# Reading the interface between a minibinder and FliG

The starting design is an 80-residue helical minibinder set against a bacterial protein containing the C-terminal domain of FliG, a flagellar motor switch protein.

Target sequence: MGSLDKTTESMILSSIDGIDPDVANEIRKLRFKFEDVQKIDDEGIRLILREVSSEDLLVALKTASDELKIKIFTNMSDRIANMLQEDLKLLGPTKISAVEKAQQKIVSICRHLEENGTIMIGQGEALV

Starting binder sequence: SLYDVFRGPGDPEPARAVREMHERVWRAALANGDRDDLDPYFREYMRAFREYIEARMRGDLNPDLSELERAYRRFMRAAQ

The predicted pose of the binder on its target:
Amino acid sequence: MGSLDKTTESMILSSIDGIDPDVANEIRKLRFKFEDVQKIDDEGIRLILREVSSEDLLVALKTASDELKIKIFTNMSDRIANMLQEDLKLLGPTKISAVEKAQQKIVSICRHLEENGTIMIGQGEALV
Amino acid sequence: SLYDVFRGPGDPEPARAVREMHERVWRAALANGDRDDLDPYFREYMRAFREYIEARMRGDLNPDLSELERAYRRFMRAAQ
């Protein structure tokens, strides 16, 4: 599924929103992937960062898009962003399975925080 | 990887202690992002941490922790 598939998915979910927004939101929660963390608002990102271990965040970022990295870095001080960059230099080559495992831990934290009402997941961004 | 150093050969208790120190420094730095007065302490800690990791990567299974522990305590005291 490429970038076109993501655009098509967004359009389909917007259409379902018009029919039954509760169904669209449940689908968004079920399809929530690590790269969707960038869609969470800044306050939600800060709350997620308080729950994630530095190790899991570091390993998860090895394959993160620039967009997600920017979202995370703009929600921390330059000191912490520099610490993360220094630790990435020391991390070295990392197995894909370890990256995926760390990313799934972060996804699980996001789902837990959404279930208890702390953050919002599955909100469409069709605001004009 | 960095965290493979913590889990590799050698005495696991010192390595675990270093991992916990690093996590606590991360938490304190995150909570005190606006405190520029912490920068010298933070820089000293990061240098000592880097030296520990590099020693482990060269094969020193039990590097001396004295400088790292001192830098850690100075940073954490300043951050309180």

All structures and binding effects here come from computation, and none should be taken as a laboratory result.

The binder touches the target with three helices and a loop. On helix 1, L2 rests against target D87, L90 and L91, while R7 pairs with target E55. Helix 2 crosses the middle of the site, where W26 settles among target S54, L57, I80, M83 and L84, and R19, E23 and R27 make polar contacts along target L49 to E55. The following loop hydrogen-bonds to target R79 through its backbone. Helix 3 follows the target helix running from R79 to L90, with binder F42 and M46 against target M83.

Every substitution below is in the binder, and each round builds on the best design so far.

## Round 1: L2→V and F42→V

At first pass, L2→V with F42→V seems binding-neutral in the prediction. On helix 1, V2 keeps target L91 but trades D87 and L90 for E55 and V59. On helix 3, V42 still touches target R79 but no longer reaches M83. Binder F49 picks up target L90, while binder S1 and H22 lose packing. Both replacements remain hydrophobic, and the new contacts may offset the lost ones. Neither is kept.

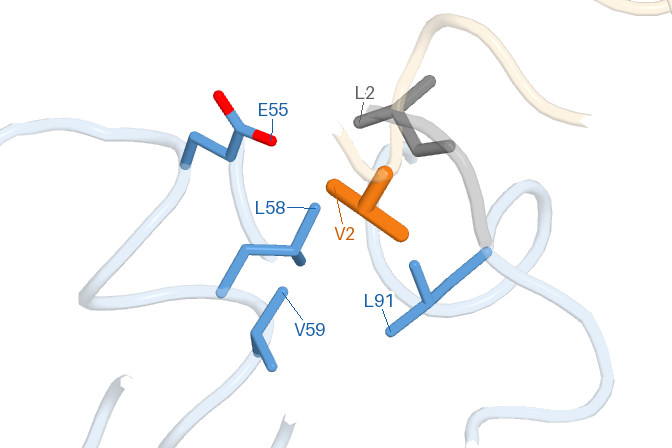
L2→V near target E55, L58, V59 and L91, with the old binder laid onto the new pose, the old side chain in gray, the new one in orange and target residues in blue. The close-ups each come from a single predicted structure, whose polar contacts are dashed; a bond that most other predictions lack is treated as absent in the text.

## Round 2: E23→F

Against the target, E23→F makes for a much worse predicted binder. E23, on helix 2, lies against target S53 and hydrogen-bonds to both the side chain and backbone of S54. The variant cannot be placed reliably, so its contacts are unknown. A phenyl ring cannot replace those hydrogen bonds and is probably too bulky for this polar spot. E23 stays.

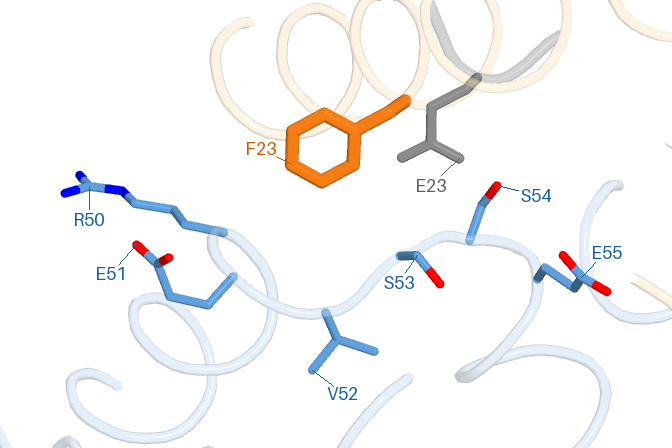
E23→F beside target R50 through E55.

## Round 3: R19→F

With R19→F, predicted binding weakens. R19 sits one helical turn before binder E23 and forms a salt bridge with target E55. No trustworthy pose emerges for the variant, but the likely cost is exchanging a charge partner for a ring with little to offer a carboxylate. R19 is retained.

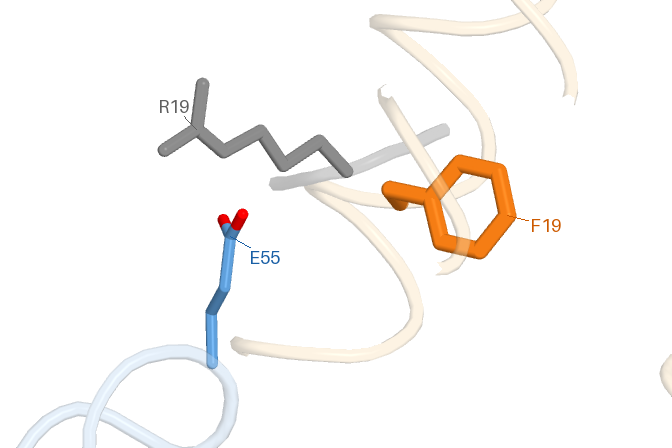
R19→F with target E55.

## Round 4: E23→Q and L30→M

Once E23→Q and L30→M are introduced, binding is expected to fall below that of the best design so far. Both lie on helix 2, where E23 hydrogen-bonds to target S54 and L30 only grazes target L49 and I80. The substitutions are chemically mild, yet the variant's position on the target becomes uncertain. This round cannot divide the loss between them, and both are dropped.

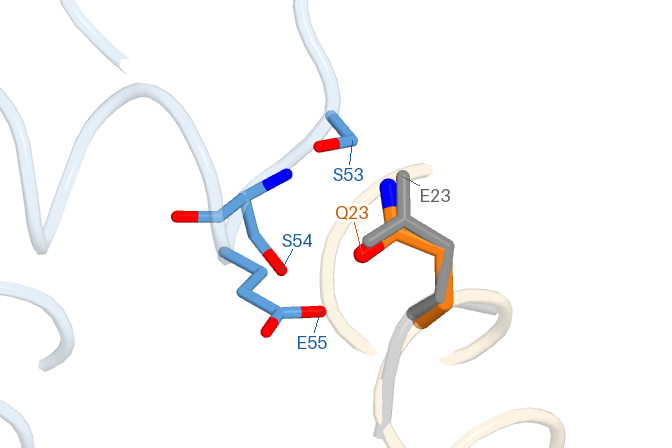
E23→Q near target S53, S54 and E55, with the variant laid onto the earlier design's pose.

## Round 5: F42→K

The F42→K variant is predicted to bind far less strongly than the best design so far. F42 covers target M83 and lies along R79, and with lysine there is no dependable pose. A positive charge next to an arginine and a methionine is plausibly a poor substitute for a nonpolar face. Valine was tolerated here, albeit alongside another substitution, which points to polarity more than loss of the ring. F42 stays.

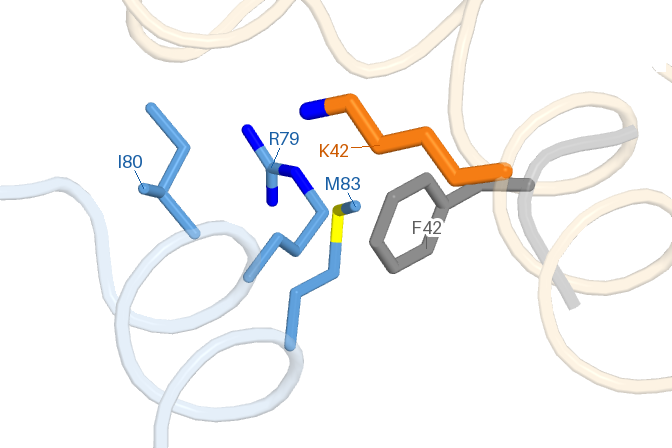
F42→K with target R79, I80 and M83.

## Round 6: R7→P

A quick look at R7→P suggests no real change in predicted binding. The salt bridge from helix 1 to target E55 disappears, proline makes no consistent contact, and binder S1 comes off target L91. Binder R19 also pairs with E55 in the starting design, which may make R7 dispensable. The substitution is not adopted.

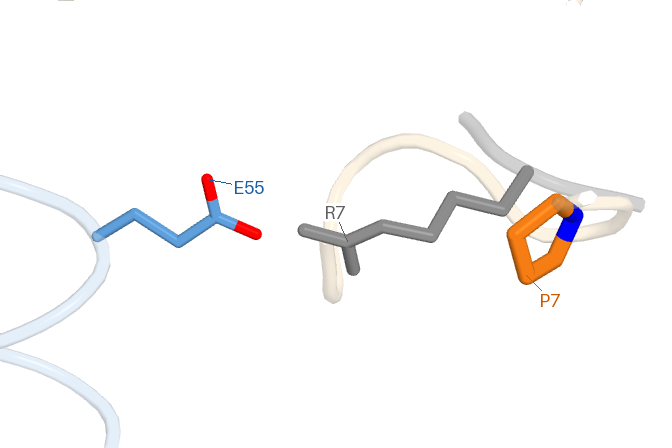
R7→P with target E55.

## Round 7: R50→N

Against this target, R50→N leaves the binder about as good in the model. Binder R50, on helix 3, pairs with target E86 and leans on L90, whereas the shorter asparagine merely brushes L90. Binder R27 also loses its hydrogen bond to the backbone of target L49. These contacts apparently add little, perhaps because water competes well for an exposed charge pair. The starting design remains the best so far.

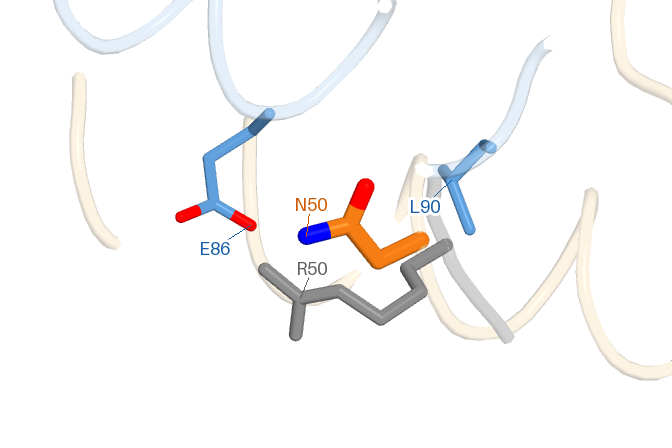
Binder R50→N near target E86 and L90.

## Round 8: W26→Y and M57→Q

With W26→Y and M57→Q, predicted binding improves. Y26 keeps target S54, I80 and M83 but gives up the tryptophan's contacts with L57 and L84. Binder M57, on helix 3, only skimmed target L90, while Q57 hydrogen-bonds to its backbone. Elsewhere, binder R27 loses the backbone of target L49, and binder D36 loses its salt bridge to target R79. The smaller ring may seat more easily, or the new hydrogen bond may help, but the effects cannot be separated. Both substitutions go forward.

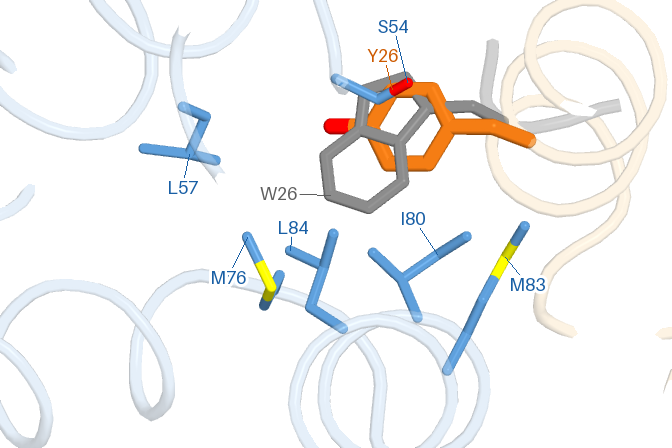
W26→Y among target S54, L57, M76, I80, M83 and L84.

## Round 9: E23→Q

When E23→Q is made alone, binding is expected to decrease relative to the best design so far. Glutamate hydrogen-bonds to the side chain and backbone of target S54, but glutamine here only grazes S54 and E55. Binder R27 also lets go of the backbone of target V52, and binder R50 comes off target L90. An amide can make such hydrogen bonds, so the trouble seems to be its placement in this pose. E23 is kept.

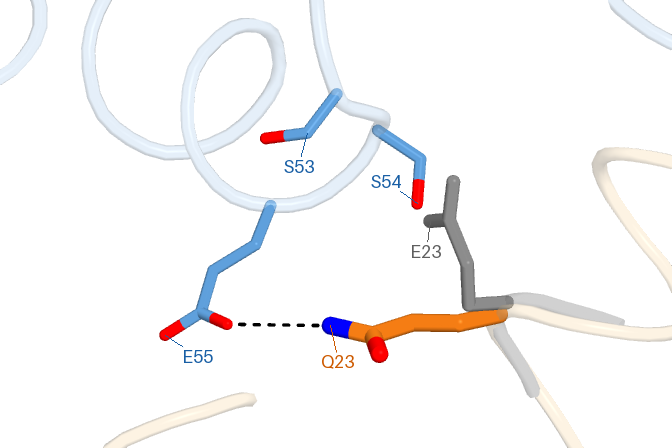
E23→Q beside target S53, S54 and E55.

## Round 10: Y26→L

The Y26→L variant binds much more weakly in the prediction than the best design so far. Y26 spans target S54, I80 and M83 at the center of the site, and leucine yields no reliable pose. Since both tryptophan and tyrosine sit well here, the pocket probably needs the reach and broad face of an aromatic ring. Y26 stays.

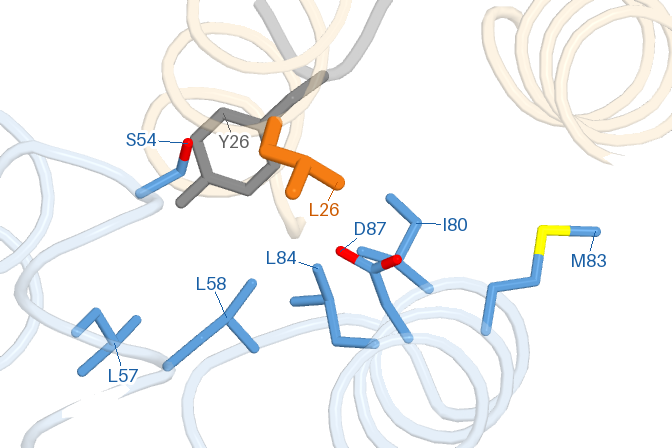
Y26→L with target S54, L57, L58, I80, M83, L84 and D87.

## Round 11: Y3→F

On a quick reading, Y3→F seems to help predicted binding. Y3, on helix 1, has by now moved against target L91 and A98, whereas F3 lies against E55. Binder V25 gains target M83, and binder N32 loses a backbone hydrogen bond to target R79. Binder D34 hydrogen-bonds to the backbone of target D78, though this brings two acids close. Removing the hydroxyl may make the ring easier to bury, but these scattered shifts leave the cause unclear. F3 is carried forward.

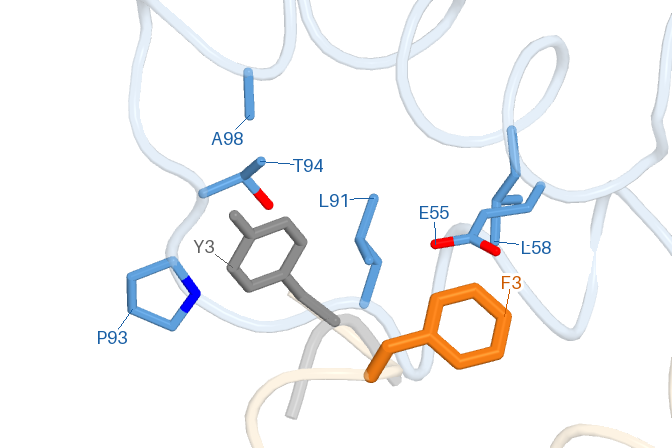
Y3→F near target E55, L58, L91, P93, T94 and A98.

## Round 12: M46→R

Against the target, M46→R makes for a far better predicted binder. The methionine on helix 3 only packed against target M83. Arginine preserves that contact and adds salt bridges to target E86 and D87, so it appears to suit both the nonpolar surface and the acids beside it.

Binder R7 also regains its salt bridge with target E55, H22 hydrogen-bonds to target S54, and Y26 to the backbone of target L49. Some packing by binder H22, V25 and F49 is lost. R46 joins the best design so far.

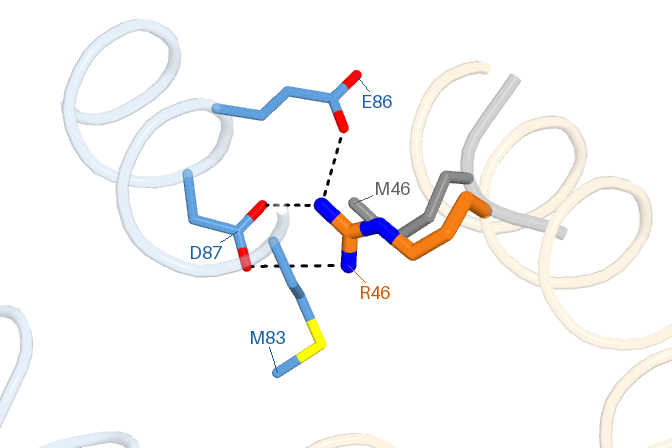
M46→R with target M83, E86 and D87.

## Round 13: R27→D

With R27→D, modelled binding weakens. From helix 2, R27 hydrogen-bonds to the backbone of target R50 and V52. Aspartate makes no lasting contact, and binder Y26 slips off target L57. Backbone carbonyls need a donor, which a short carboxylate cannot supply, and that probably explains the loss. R27 is retained.

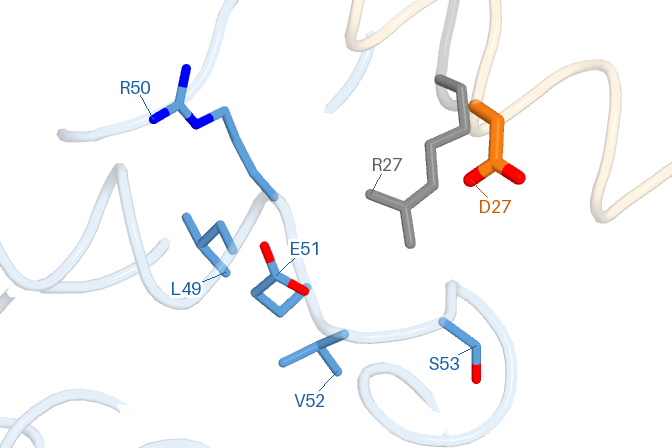
R27→D alongside target L49 through S53.

## Round 14: E23→Q

Once E23→Q is placed in the current design, binding is expected to increase over the best design so far. Q23 keeps the glutamate's packing on target S53 and its hydrogen bonds to the side chain and backbone of S54. Binder R7 gains a salt bridge with target D56, and F3 exchanges target V59 for K95.

The same substitution hurt in round 9, before F3 and R46 were present. Those additions may hold the binder where the amide can reach S54, and shedding a negative charge near target E55 could then pay off. Q23 is kept.

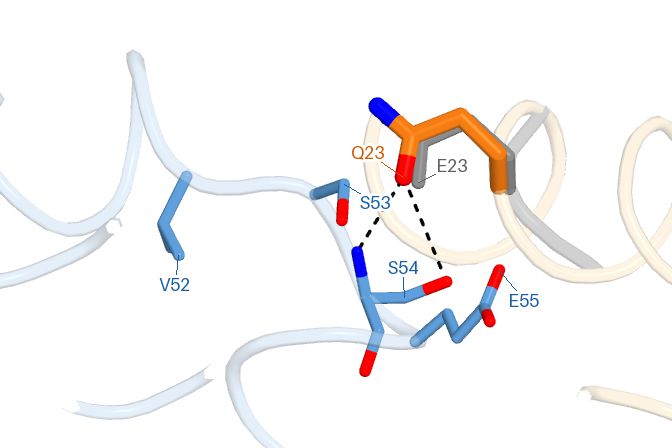
E23→Q with target V52, S53, S54 and E55.

## Round 15: L2→E and R27→D

The variant carrying L2→E and R27→D is predicted to bind less strongly than the best design so far. L2 packs against target D87, L90 and L91 and shares a backbone hydrogen bond with L90, while E2 just brushes P93. D27 again loses the target R50 and V52 backbone. Binder F3 releases target L91 and R7 loses packing on target E55, although I53 gains target L90. Glutamate looks ill suited to a leucine patch beside an acid, but R27→D hurt on its own, so the share due to L2→E is uncertain. Neither is kept.

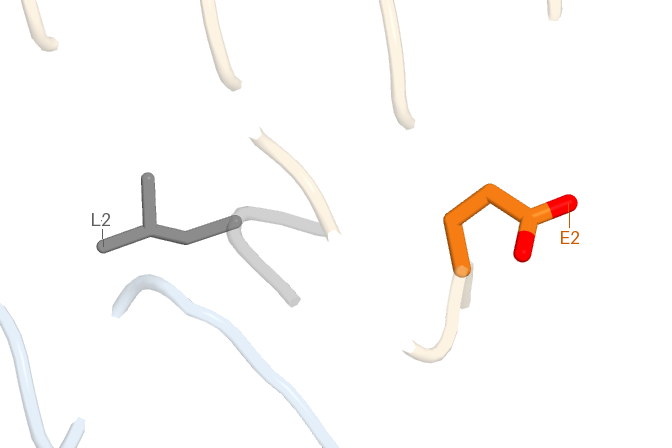
L2→E with the old binder laid onto the new pose and no target residue near enough to be drawn.

## Round 16: F42→H

At a glance, F42→H seems to hurt predicted binding badly. Histidine touches target R79 and M83 just as phenylalanine did, so the local contacts do not explain the drop. Farther off, binder L2 and F3 lose their backbone hydrogen bonds to target L90 and L91, and F3 shifts from target T94 to E55 and V59. Taken with the lysine and valine variants, this suggests that position 42 needs to be nonpolar. F42 remains.

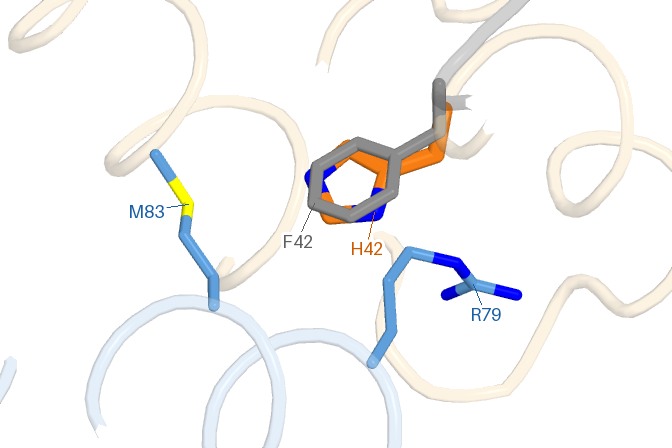
F42→H against target R79 and M83.

## Round 17: G33→D

Against the target, G33→D gives a worse binder in the model. D33 keeps the loop's backbone hydrogen bond to target R79 and adds a salt bridge to it, plus a hydrogen bond to target S77. Binder D36 also pairs with R79 again. On helix 2, however, H22 loses its hydrogen bond to target S54, and Y26 loses target L57 and the L49 backbone. The loop's gains may come at the cost of seating the central helix, perhaps because glycine allows a turn that aspartate strains. G33 stays.

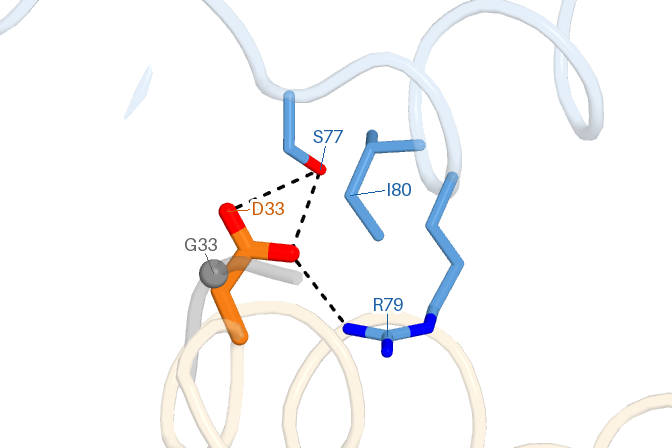
G33→D near target S77, R79 and I80.

## The final design

The best design overall comes from round 14 and carries Y3→F, E23→Q, W26→Y, M46→R and M57→Q. It is predicted to bind far better than the starting design, with a confidently modelled interface.

Final binder sequence: SLFDVFRGPGDPEPARAVREMHQRVYRAALANGDRDDLDPYFREYRRAFREYIEARQRGDLNPDLSELERAYRRFMRAAQ

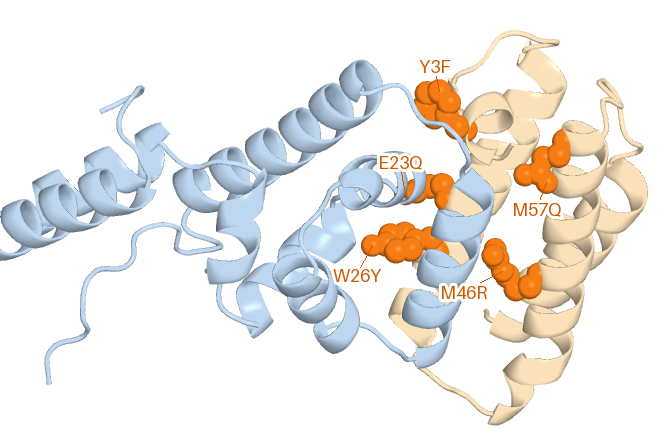
The whole final complex, with the target in pale blue, the binder in pale orange and side chains that differ from the start as orange spheres.

## What this target wants

The predictions favor a nonpolar center over target I80 and M83, covered by an aromatic ring at binder position 26 and a hydrophobic side chain at 42. Next to it, arginine at binder position 46 gives the largest gain, lying over target M83 and reaching E86 and D87.

Along target R50 to E55, they favor binder R19 as a charge partner, R27 as a donor to the backbone, and a side chain at 23 that hydrogen-bonds to target S54. Glutamine wins there only in the later design, where it keeps those bonds. On helix 1, phenylalanine is preferred to tyrosine at position 3 and ends up against target L91, T94, K95 and A98, with binder L2 alongside on target L90 and L91. Binder positions 7 and 50 appear more forgiving, at least in the starting design.

The predictions argue against leucine at binder position 26, lysine or histidine at 42, phenylalanine at 19 or 23, and aspartate at 27 or 33. An added salt bridge seems worthwhile only when the center of the interface stays seated.